Designing a minibinder against a streptococcal uridyltransferase

An exposed strand edge offers backbone groups that need hydrogen-bond partners, while the nonpolar side chains around it favor burial. A binder has to satisfy both with one shape. This site, a strand flanked by helices, belonged to a segment of Streptococcus N-acetylglucosamine-1-phosphate uridyltransferase / glucosamine-1-phosphate N-acetyltransferase. Every structure and binding outcome here was computed, and nothing was measured.

Target sequence: MSNYAIILAAGKGTRMKSDLPKVLHKVAGISMLEHVFRSVGAIQPEKTVTVVGHKAELVEEVLAGQTEFVTQSEQLGTGHAVMMTEPILEGLSGHTLVIAGDTPLITGESLKNLIDFHINHKKCGYYLDC

Starting binder, 93 residues: DDEIMRDTREIMEKMAEFLDKDDGDEDVFKFDTVAIPLEKNDDVVRIVFDFPDGDVTFRMVGFDDDSEDLLDLLLAIIIIVMRRRRKEEEEED

The predicted pose of the binder on its target:
């Protein structure tokens, strides 16, 4: 089963009182966005699409050549940001990960476990009618 | 953990009711979704959105705890899936 990733990096991050987008603030020497991108690598996505908007050129420089980009030109919300990726991802089968670009503490192992988890309404053992 | 699972179920129930008003097609209500907390952080929400009989699934991680953002994201995912299914039906003709 193929894996795909959408990284959301279009927002201003209003809690940061600076013109630099929140995802570009550094944690342990690299930006939050770079931490997220590295963690996403654990699922080995066939395509990674990064949604940019506010200060898009700065965000694009950080991951240039490593991801596809789409631009959310108006701040119309998180759902709209995901919809902007459809020209690239529609028609593809597989697991799509949608992750916020300002979550540097999410580990690649956690993402791999999430992608590998299969939802099953009938589980024998702990939770269901066995 | 249980509160997150309950909130996700309520959102999915509201979305199913909304889609029923628009379309009435029962196939759009076959969602198997579970919110799975992979890490306990104060500001991180994790949502799993699966269509178990299809080859398309979504996993959503790292969003603010604003319930309006979660509903907006879930609505967008459902709209995306519905649009992809309708295009597949058109191409079969």
């Amino acid at each position: 089963m193929s894996n795909y990733a959408i990284i959301l990096a279009a927002g201003k991050g209003t809690r940061m009182k600076s013109d630099l987008p929140k995802v570009l603030h550094k944690v342990a020497g690299i930006s939050m966005l770079e931490h997220v991108f590295r963690s996403v690598g654990a699922i080995q996505p066939e395509k990674t699409v990064t949604v940019v908007g506010h200060k898009a050129e700065l965000v694009e420089e950080v991951l240039a050549g490593q991801t596809e980009f789409v631009t959310q030109s108006e701040q119309l919300g998180t759902g709209h940001a995901v919809m902007m990726t459809e020209p690239i991802l529609e028609g593809l089968s597989g697991h799509t990960l949608v992750i916020a670009g300002d979550t540097p503490l999410i580990t690649g192992e956690s993402l791999k476990n999430l992608i590998d988890f299969h939802i099953n309404h009938k589980k024998c053992g702990y939770y269901l009618d066995c | 953990d249980d509160e997150i699972m309950r909130d996700t179920r309520e959102i999915m129930e509201k979305m199913a009711e909304f889609l029923d008003k628009d379309d009435g097609d029962e196939d759009v209500f076959k969602f198997d979704t579970v919110a799975i907390p992979l890490e306990k952080n104060d500001d991180v929400v994790r949502i799993v959105f699966d269509f178990p009989d299809g080859d398309v699934t979504f996993r959503m991680v790292g969003f603010d705890d604003d319930s309006e953002d979660l509903l907006d994201l879930l609505l967008a995912i459902i709209i995306i899936v519905m649009r992809r299914r309708r295009k597949e039906e058109e191409e079969e003709d």

In the starting model, the binder's fourth strand paired with the target strand around Thr96 and Val98. Its second helix lay against target residues Thr78 to Glu90, and its second and third strands met the target helix carrying Leu114. All mutations were in the binder, and each variant was built on, and compared with, the best design so far.

1. Val34Leu + Gly62Phe + Asp72Phe. Val34 had rested on target Ile119, loop residue Gly62 had grazed target Ala100, Asp102 and Thr103, and helical Asp72 had hydrogen-bonded to the backbone of target Thr78 and Gly79. Once these mutations were made, the predicted interaction was severely undermined. No reliable complex emerged. Phenylalanine could not replace the aspartate's hydrogen bonds and may have crowded position 62.

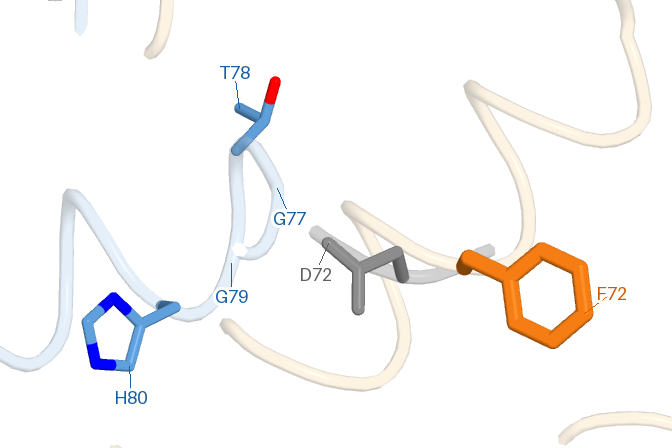
Asp72Phe, laid onto the earlier pose, is shown near target Thr78 and Gly79, with the old side chain gray, the new one orange and target residues blue. Only one of the repeated predictions is pictured each time, with dashes for its possible hydrogen bonds; the text follows the consensus of the predictions, so the two can differ.

2. Phe58Trp + Arg59Phe + Asp65Phe. On the pairing strand, Phe58 had touched target Thr96, while Arg59 had lain against target Leu97, Leu114 and Ile115 and bonded to the helix backbone. Loop residue Asp65 had no steady partner. The combination was expected to improve binding greatly and became the best design so far. In a shifted pose, Trp58 added target Ile6, Val82 and Val98. Phe59 kept the strand pairing and added target His118, to which binder Arg46 now hydrogen-bonded. Phe65 made no steady contact. The rings probably suited the nonpolar surfaces on either side of the strand, though no mutation was tested alone.

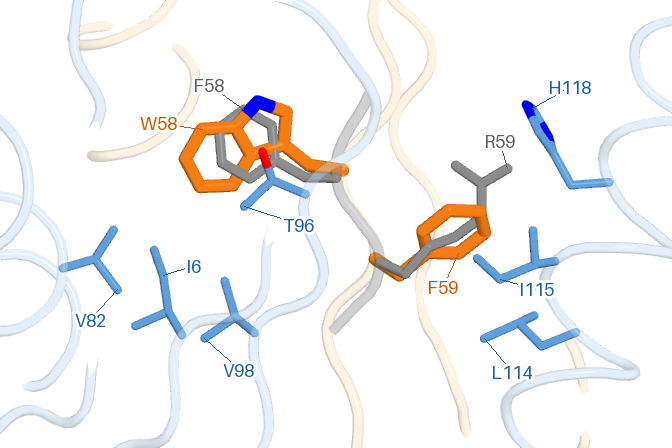
Arg59Phe and Phe58Trp are shown with target Ile6, Val82, Val98, Leu114 and His118.

3. Phe63Tyr + Leu73Ala + Ile80Asn. Loop residue Phe63 had covered target Leu8, Thr78, Val98 and Ala100. From the helix, Leu73 had met target Thr78 and Val82, and Ile80 target Val82, Met83 and Glu86. With these mutations, the binder was expected to bind far less tightly. It could not be placed with confidence, perhaps because each mutation shrank a nonpolar contact or made it more polar.

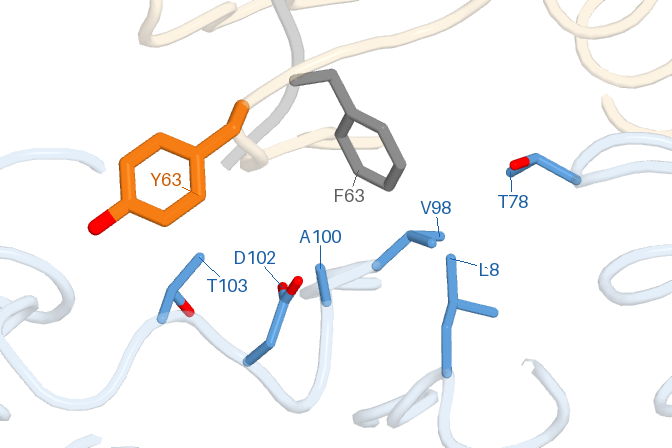
Phe63Tyr is shown near target Leu8, Thr78, Val98 and Ala100.

4. Ala35Glu + Phe59Leu + Phe63Leu. Ala35 had no steady partner, whereas the two rings had occupied the target patches around Leu114 and Leu8, respectively. The change hurt predicted binding badly. The pose moved, Leu59 retained its backbone pairing but packed only against target Ile115, and Leu63 turned to target Thr103 and Ile106. Leucine apparently covered too little of what the rings had buried.

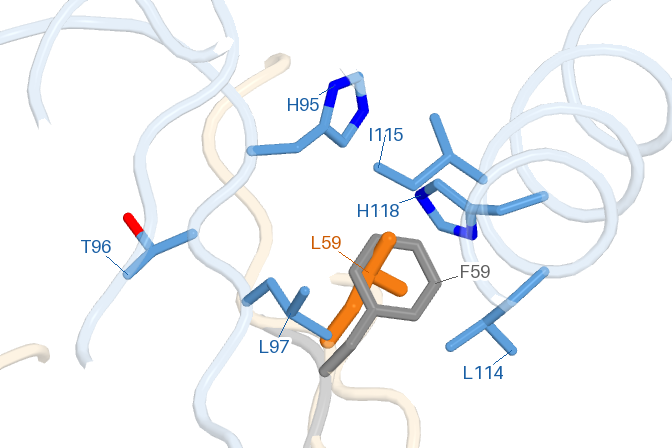
Phe59Leu is shown with target Leu97, Leu114, Ile115 and His118.

5. Ile36Val + Asp42Pro + Arg84Lys. Strand residue Ile36 had touched target Leu114, loop residue Asp42 had no steady partner, and helical Arg84 had formed a salt bridge with target Glu86. The model indicated a probably much worse binder. Val36 lost its contact, and Lys84 bonded instead to the backbone of target Leu92. Binder Arg83 took over Glu86, while binder Ile79 left target Met83. These losses may have mattered, as may proline's constraint on the loop.

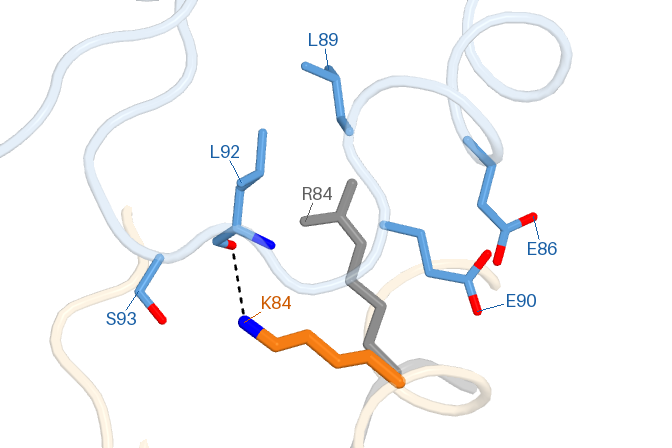
Arg84Lys is shown near target Glu86, Glu90 and Leu92.

6. Trp58Met + Val61Ile + Leu73Ile. Trp58 had reached target Ile6 and Val82, and Leu73 target Thr78 and Val82. On the pairing strand, Val61 had sat among target Leu97, Ile99, Ile106 and Leu111. Once these mutations were made, the modelled interaction was greatly weakened. The pose shifted, Met58 kept only target Thr96 and Val98, Ile73 kept only Thr78, and Ile61 exchanged Leu111 for Leu114. Withdrawal from target Val82 at both 58 and 73 was a plausible cause.

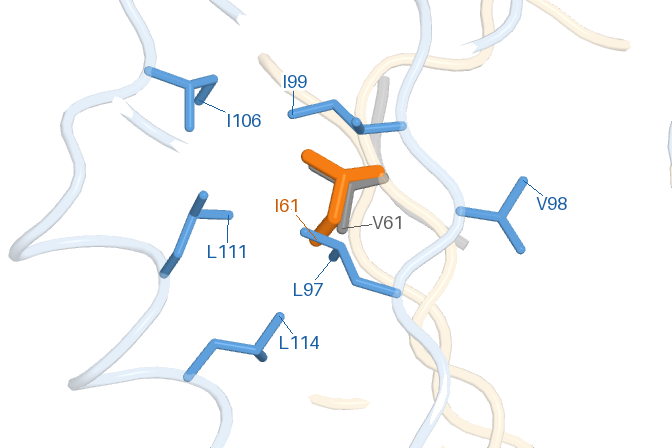
Val61Ile is shown among target Leu97, Ile99, Ile106, Leu111 and Leu114.

7. Val61Ile + Arg84Lys. Val61 had occupied the nonpolar pocket containing target Leu111, and Arg84 had paired with target Glu86. The pair was expected to weaken binding. Ile61 again traded target Leu111 for Leu114, and Lys84 only brushed a target loop. As in variant 5, binder Arg83 took the salt bridge and binder Ile79 lost target Met83, suggesting that lysine disturbed the helix contact.

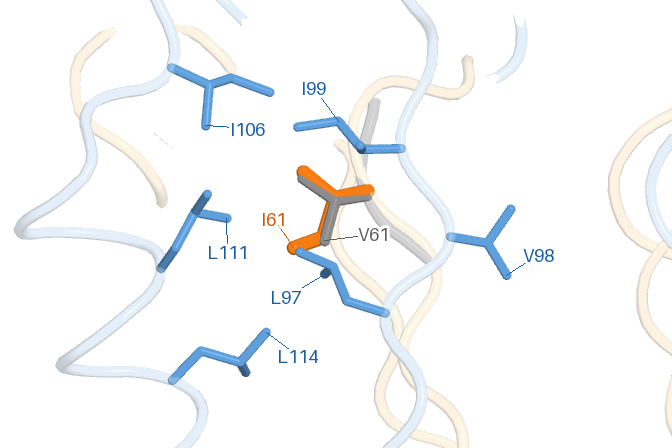
Val61Ile is shown with target Ile99, Ile106, Leu111 and Leu114.

8. Met60Trp + Asp72Pro. Strand residue Met60 had grazed target Val98, and Asp72 had bonded to the backbone at the start of a target helix. With these mutations, the binder was expected to bind much less tightly. No dependable pose was found. Proline removed a carboxylate suited to exposed backbone amides and may have distorted the binder helix, while tryptophan may have lacked room.

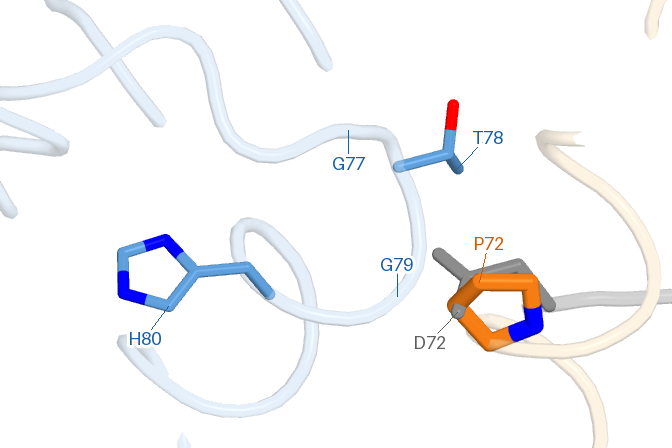
Asp72Pro is shown beside target Thr78 and Gly79.

9. Met12Ser + Asp42Asn + Asp69Glu. Met12, in the first helix, and Asp42 had no steady partners, and Asp69, in the second helix, had skimmed target Thr78. The change was about neutral for predicted binding and was not retained. Asn42 reached target Ile106, but the other positions stayed peripheral, which probably explained the tolerance.

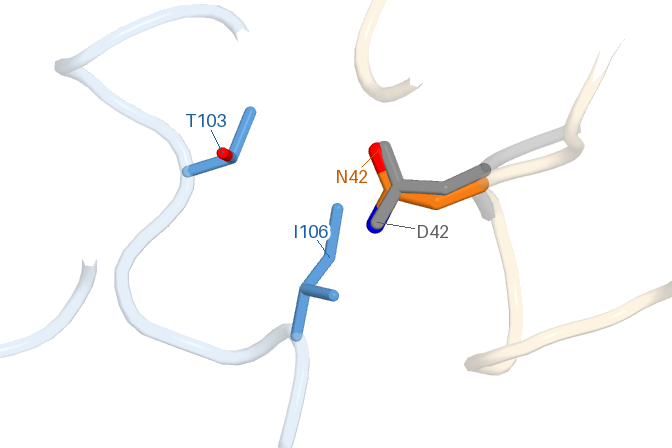
Asp42Asn is shown near target Thr103 and Ile106.

10. Met5His + Ile36Val + Phe63Leu. Met5, in the first helix, had no steady partner, Ile36 had met target Leu114, and Phe63 had covered the patch around target Leu8. The prediction pointed to a probably worse binder. Val36 again lost contact, and Leu63 touched only target Thr103. Both smaller side chains seemed to leave nonpolar surface uncovered.

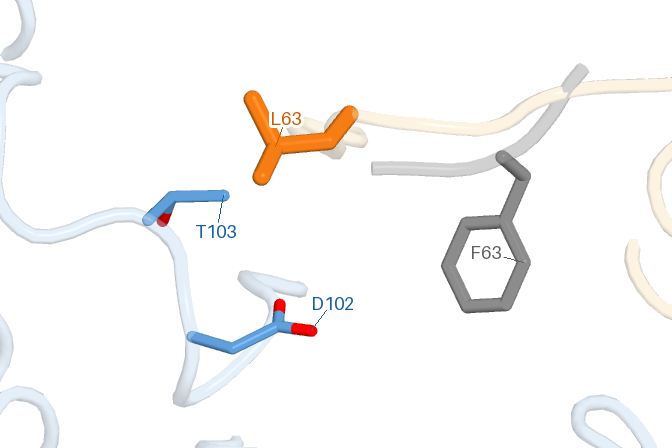
Phe63Leu is shown near target Asp102 and Thr103, with the old binder laid onto the new pose.

11. Asp43Glu + Val44Ala + Val61Ile. Loop residue Asp43 had no steady partner, Val44 on the third strand had touched target Leu114, and Val61 had sat in the neighboring pocket. Once these mutations were made, the predicted interaction was strengthened, giving a new best design so far. Ala44 kept its contact, and Ile61 added target Leu114 while retaining Leu111, although Trp58 lost target Ile6. Since isoleucine had also appeared in variants 6 and 7, its value seemed to depend on context. The smaller Ala44 may have made room for it.

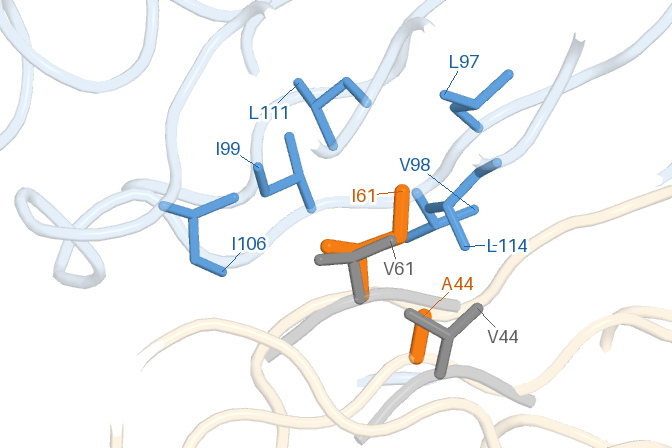
Val61Ile and Val44Ala are shown with target Ile106, Leu111 and Leu114.

12. Arg46Ser + Leu73Met. Arg46, on the third strand, had lain against target His118, and Leu73 against target Thr78 and Val82. The pair was expected to weaken binding sharply. Met73 kept both partners, but Ser46 only grazed target Leu114, which Ala44 no longer touched. Serine was probably too short to reach the histidine, though methionine could not be cleared of blame.

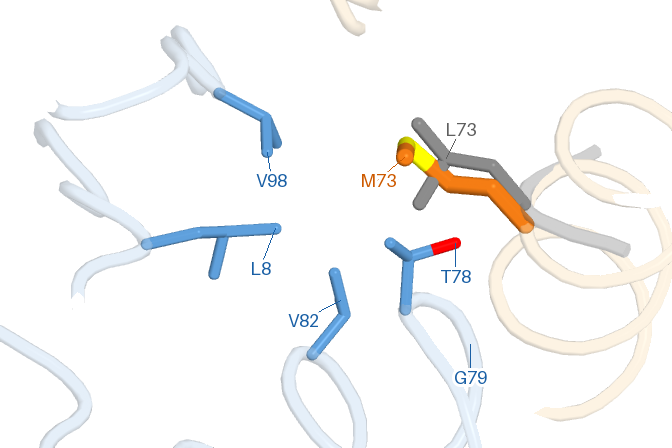
Leu73Met is shown with target Thr78, Val82 and Val98.

13. Pro37Arg + Asp64Gly. Neither Pro37, on the second strand, nor loop residue Asp64 had a steady partner. With these mutations, the binder was expected to bind more tightly, and it became the best design so far. Arg37 made no steady contact, and Gly64 only brushed target Ala100, Asp102 and Thr103. Elsewhere, Trp58 regained target Ile6, Phe59 added His95 and Phe63 added Thr103, while binder residues 36, 38 and 42 lost contacts. The effect seemed indirect: glycine may have relaxed the loop or relieved repulsion from target Asp102.

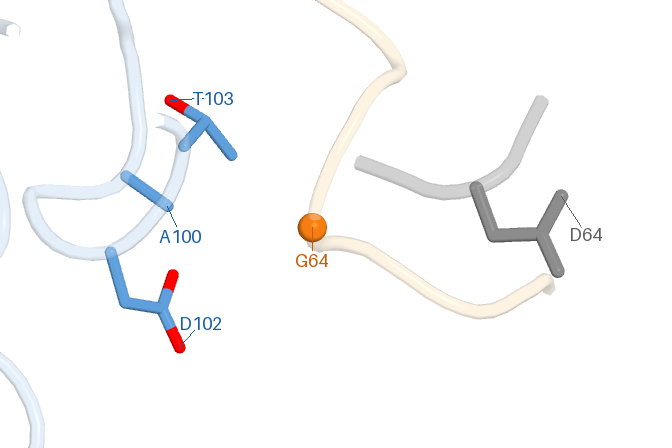
Asp64Gly is shown near target Ala100, Asp102 and Thr103, with the old binder laid onto the new pose.

14. Glu43Arg + Trp58Phe. Glu43 had skimmed target Ser110, and Trp58 had spanned target Ile6, Val82, Thr96 and Val98. The change was roughly neutral for predicted binding and was not kept. Arg43 remained peripheral. Phe58 touched only target Thr96, but binder Phe65 gained target Val98 and may have compensated. Tryptophan thus appeared dispensable in this setting.

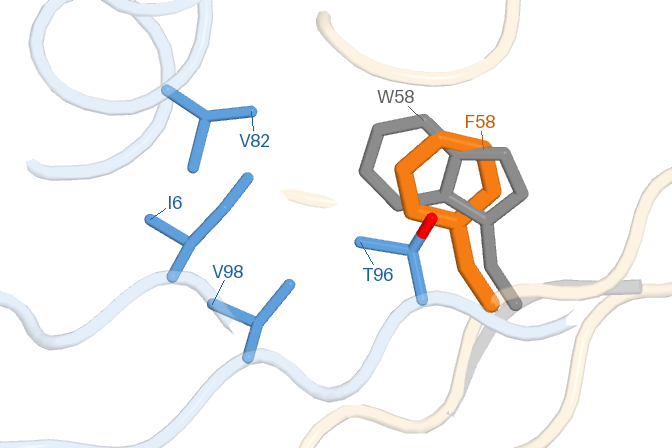
Trp58Phe is shown with target Ile6, Val82, Thr96 and Val98.

15. Trp58Met + Phe59Trp + Ile80Met. Trp58 had faced target Ile6 and Val82, Phe59 had faced target Leu114 and His118, and Ile80 had met target Val82, Met83 and Glu86. This was probably a worse binder, according to the model. Met80 kept its partners, but the strand slipped out of register. Trp59 took the former place of Trp58, and binder Met60 assumed the backbone pairing with target Thr96 and Val98. The large ring may have drawn the strand into a poorer alignment.

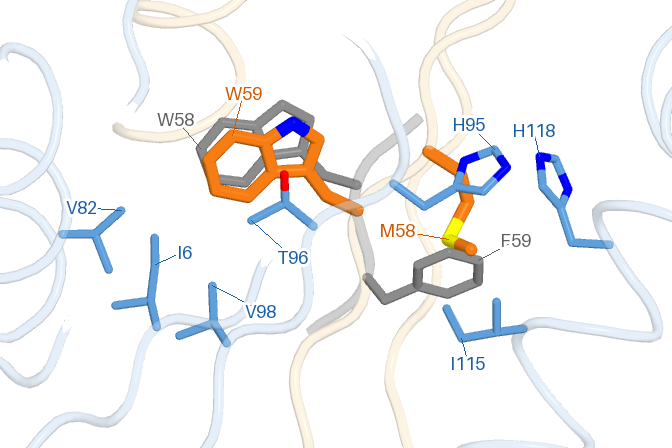
Phe59Trp and Trp58Met are shown with target Ile6, Val82, Thr96, Val98 and His118.

16. Arg46Gly + Phe59Trp + Leu73Phe. Arg46 had hydrogen-bonded to target His118, Phe59 had contacted target His95, Leu97, Leu114, Ile115 and His118, and Leu73 had met target Thr78 and Val82. Once these mutations were made, the predicted interaction was heavily undermined. Gly46 lost contact, and Trp59 packed only against target Leu114 and His118. Phe73 spread to target Leu8 and Val98, while binder Phe65, by now engaged with target Leu8, Ile99 and Ala100, lost all three. The added bulk may have displaced existing packing.

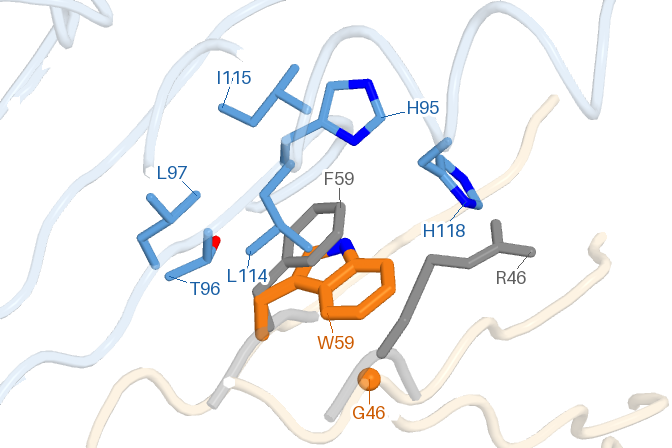
Phe59Trp and Arg46Gly are shown with target Leu97, Leu114, Ile115 and His118.

17. Phe59Tyr + Gly64Arg + Arg84Val. Phe59 had lain between the target's strand and helix, Gly64 had brushed the loop around target Asp102, and Arg84 had paired with target Glu86. The combination was expected to weaken binding greatly. In a shifted pose, Tyr59 lost its packing and backbone pairing, Arg64 found no partner, and Val84 could not form the salt bridge. Burying tyrosine's hydroxyl may have been costly, but its effect was not isolated.

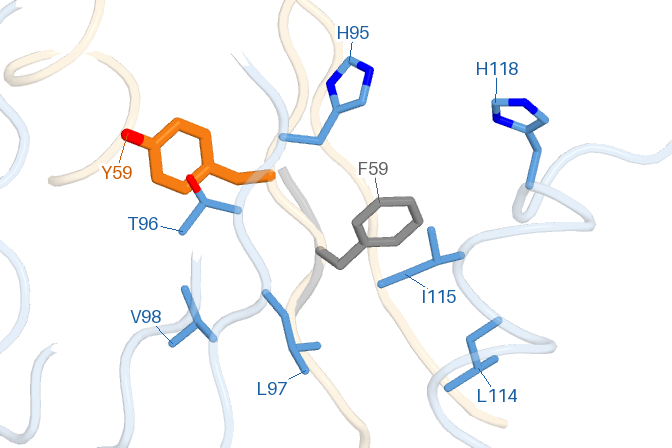
Phe59Tyr is shown near target Thr96, Leu97, Val98 and His118.

18. Phe59Val + Ile61Met + Leu73Phe. Phe59 had reached from target Leu97 to His118, Ile61 had filled the pocket around target Ile106, and Leu73 had met target Thr78 and Val82. With these mutations, the binder was expected to bind less tightly. Met61 added target Leu114 and Phe73 added Leu8, but Val59 packed only against Leu97. Valine preserved the backbone pairing yet was apparently too small to reach the target helix.

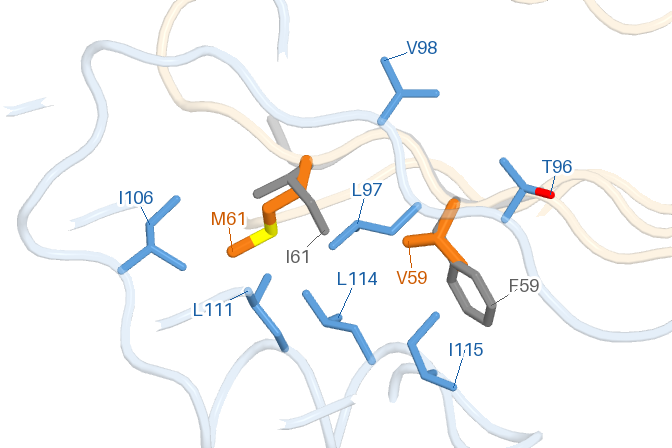
Ile61Met and Phe59Val are shown with target Leu97, Ile106, Leu111 and Leu114.

19. Phe65Ile + Leu73Phe + Ala76Val. Phe65 had covered target Leu8, Thr78, Ile99 and Ala100, Leu73 had met target Thr78 and Val82, and helical Ala76 had sat against target Gly79 and Met83. The change hurt predicted binding severely. Phe73 added target Val98 and Val76 kept its partners, but Ile65 made no steady contact, and binder Phe63 lost target Thr103 and Ile106. The loop probably disengaged through loss of its ring, crowding from the helix, or both.

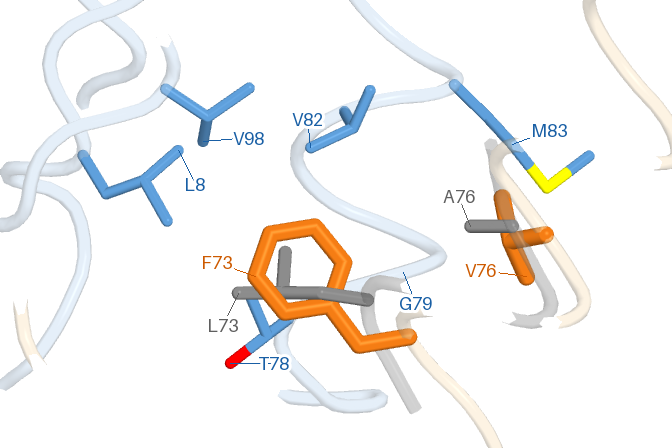
Leu73Phe and Ala76Val are shown with target Thr78, Gly79, Val82, Met83 and Val98.

The best design overall was variant 13, carrying Pro37Arg + Asp43Glu + Val44Ala + Phe58Trp + Arg59Phe + Val61Ile + Asp64Gly + Asp65Phe. It had a confidently modelled interface and was predicted to bind far better than the starting design.

Final sequence: DDEIMRDTREIMEKMAEFLDKDDGDEDVFKFDTVAIRLEKNDEAVRIVFDFPDGDVTWFMIGFGFDSEDLLDLLLAIIIIVMRRRRKEEEEED

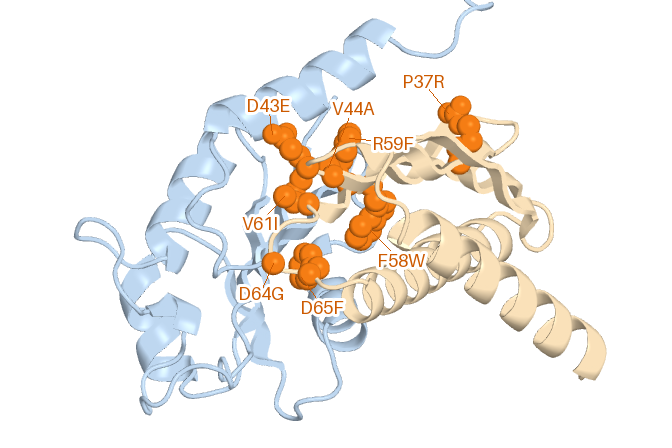
The whole final complex is shown with the target pale blue, the binder pale orange and side chains that differ from the start as orange spheres.

The predictions favored a binder strand paired with target Thr96 and Val98, with nonpolar side chains on both faces. On the binder, they favored tryptophan or phenylalanine at 58, phenylalanine at 59 against target Leu114 and His118, and isoleucine at 61 together with alanine at 44. The following loop fared best with phenylalanines at 63 and 65 around a glycine, covering target Ile106 and Leu8. Along the helix, Leu73, Ala76, Ile79 and Ile80 supplied the nonpolar face for target Val82 and Met83. Polar anchors completed the interface: binder Arg46 to target His118, binder Asp72 to the backbone of target Thr78 and Gly79, and binder Arg84 and Lys87 to target Glu86 and Glu90.

Although mutations were always tested in groups, the predictions consistently disfavored variants that replaced Phe59, Phe63 or Leu73, or gave up Arg46, Asp72 or Arg84. They favored side chains that fitted each nonpolar patch without displacing a neighbor or shifting the strand.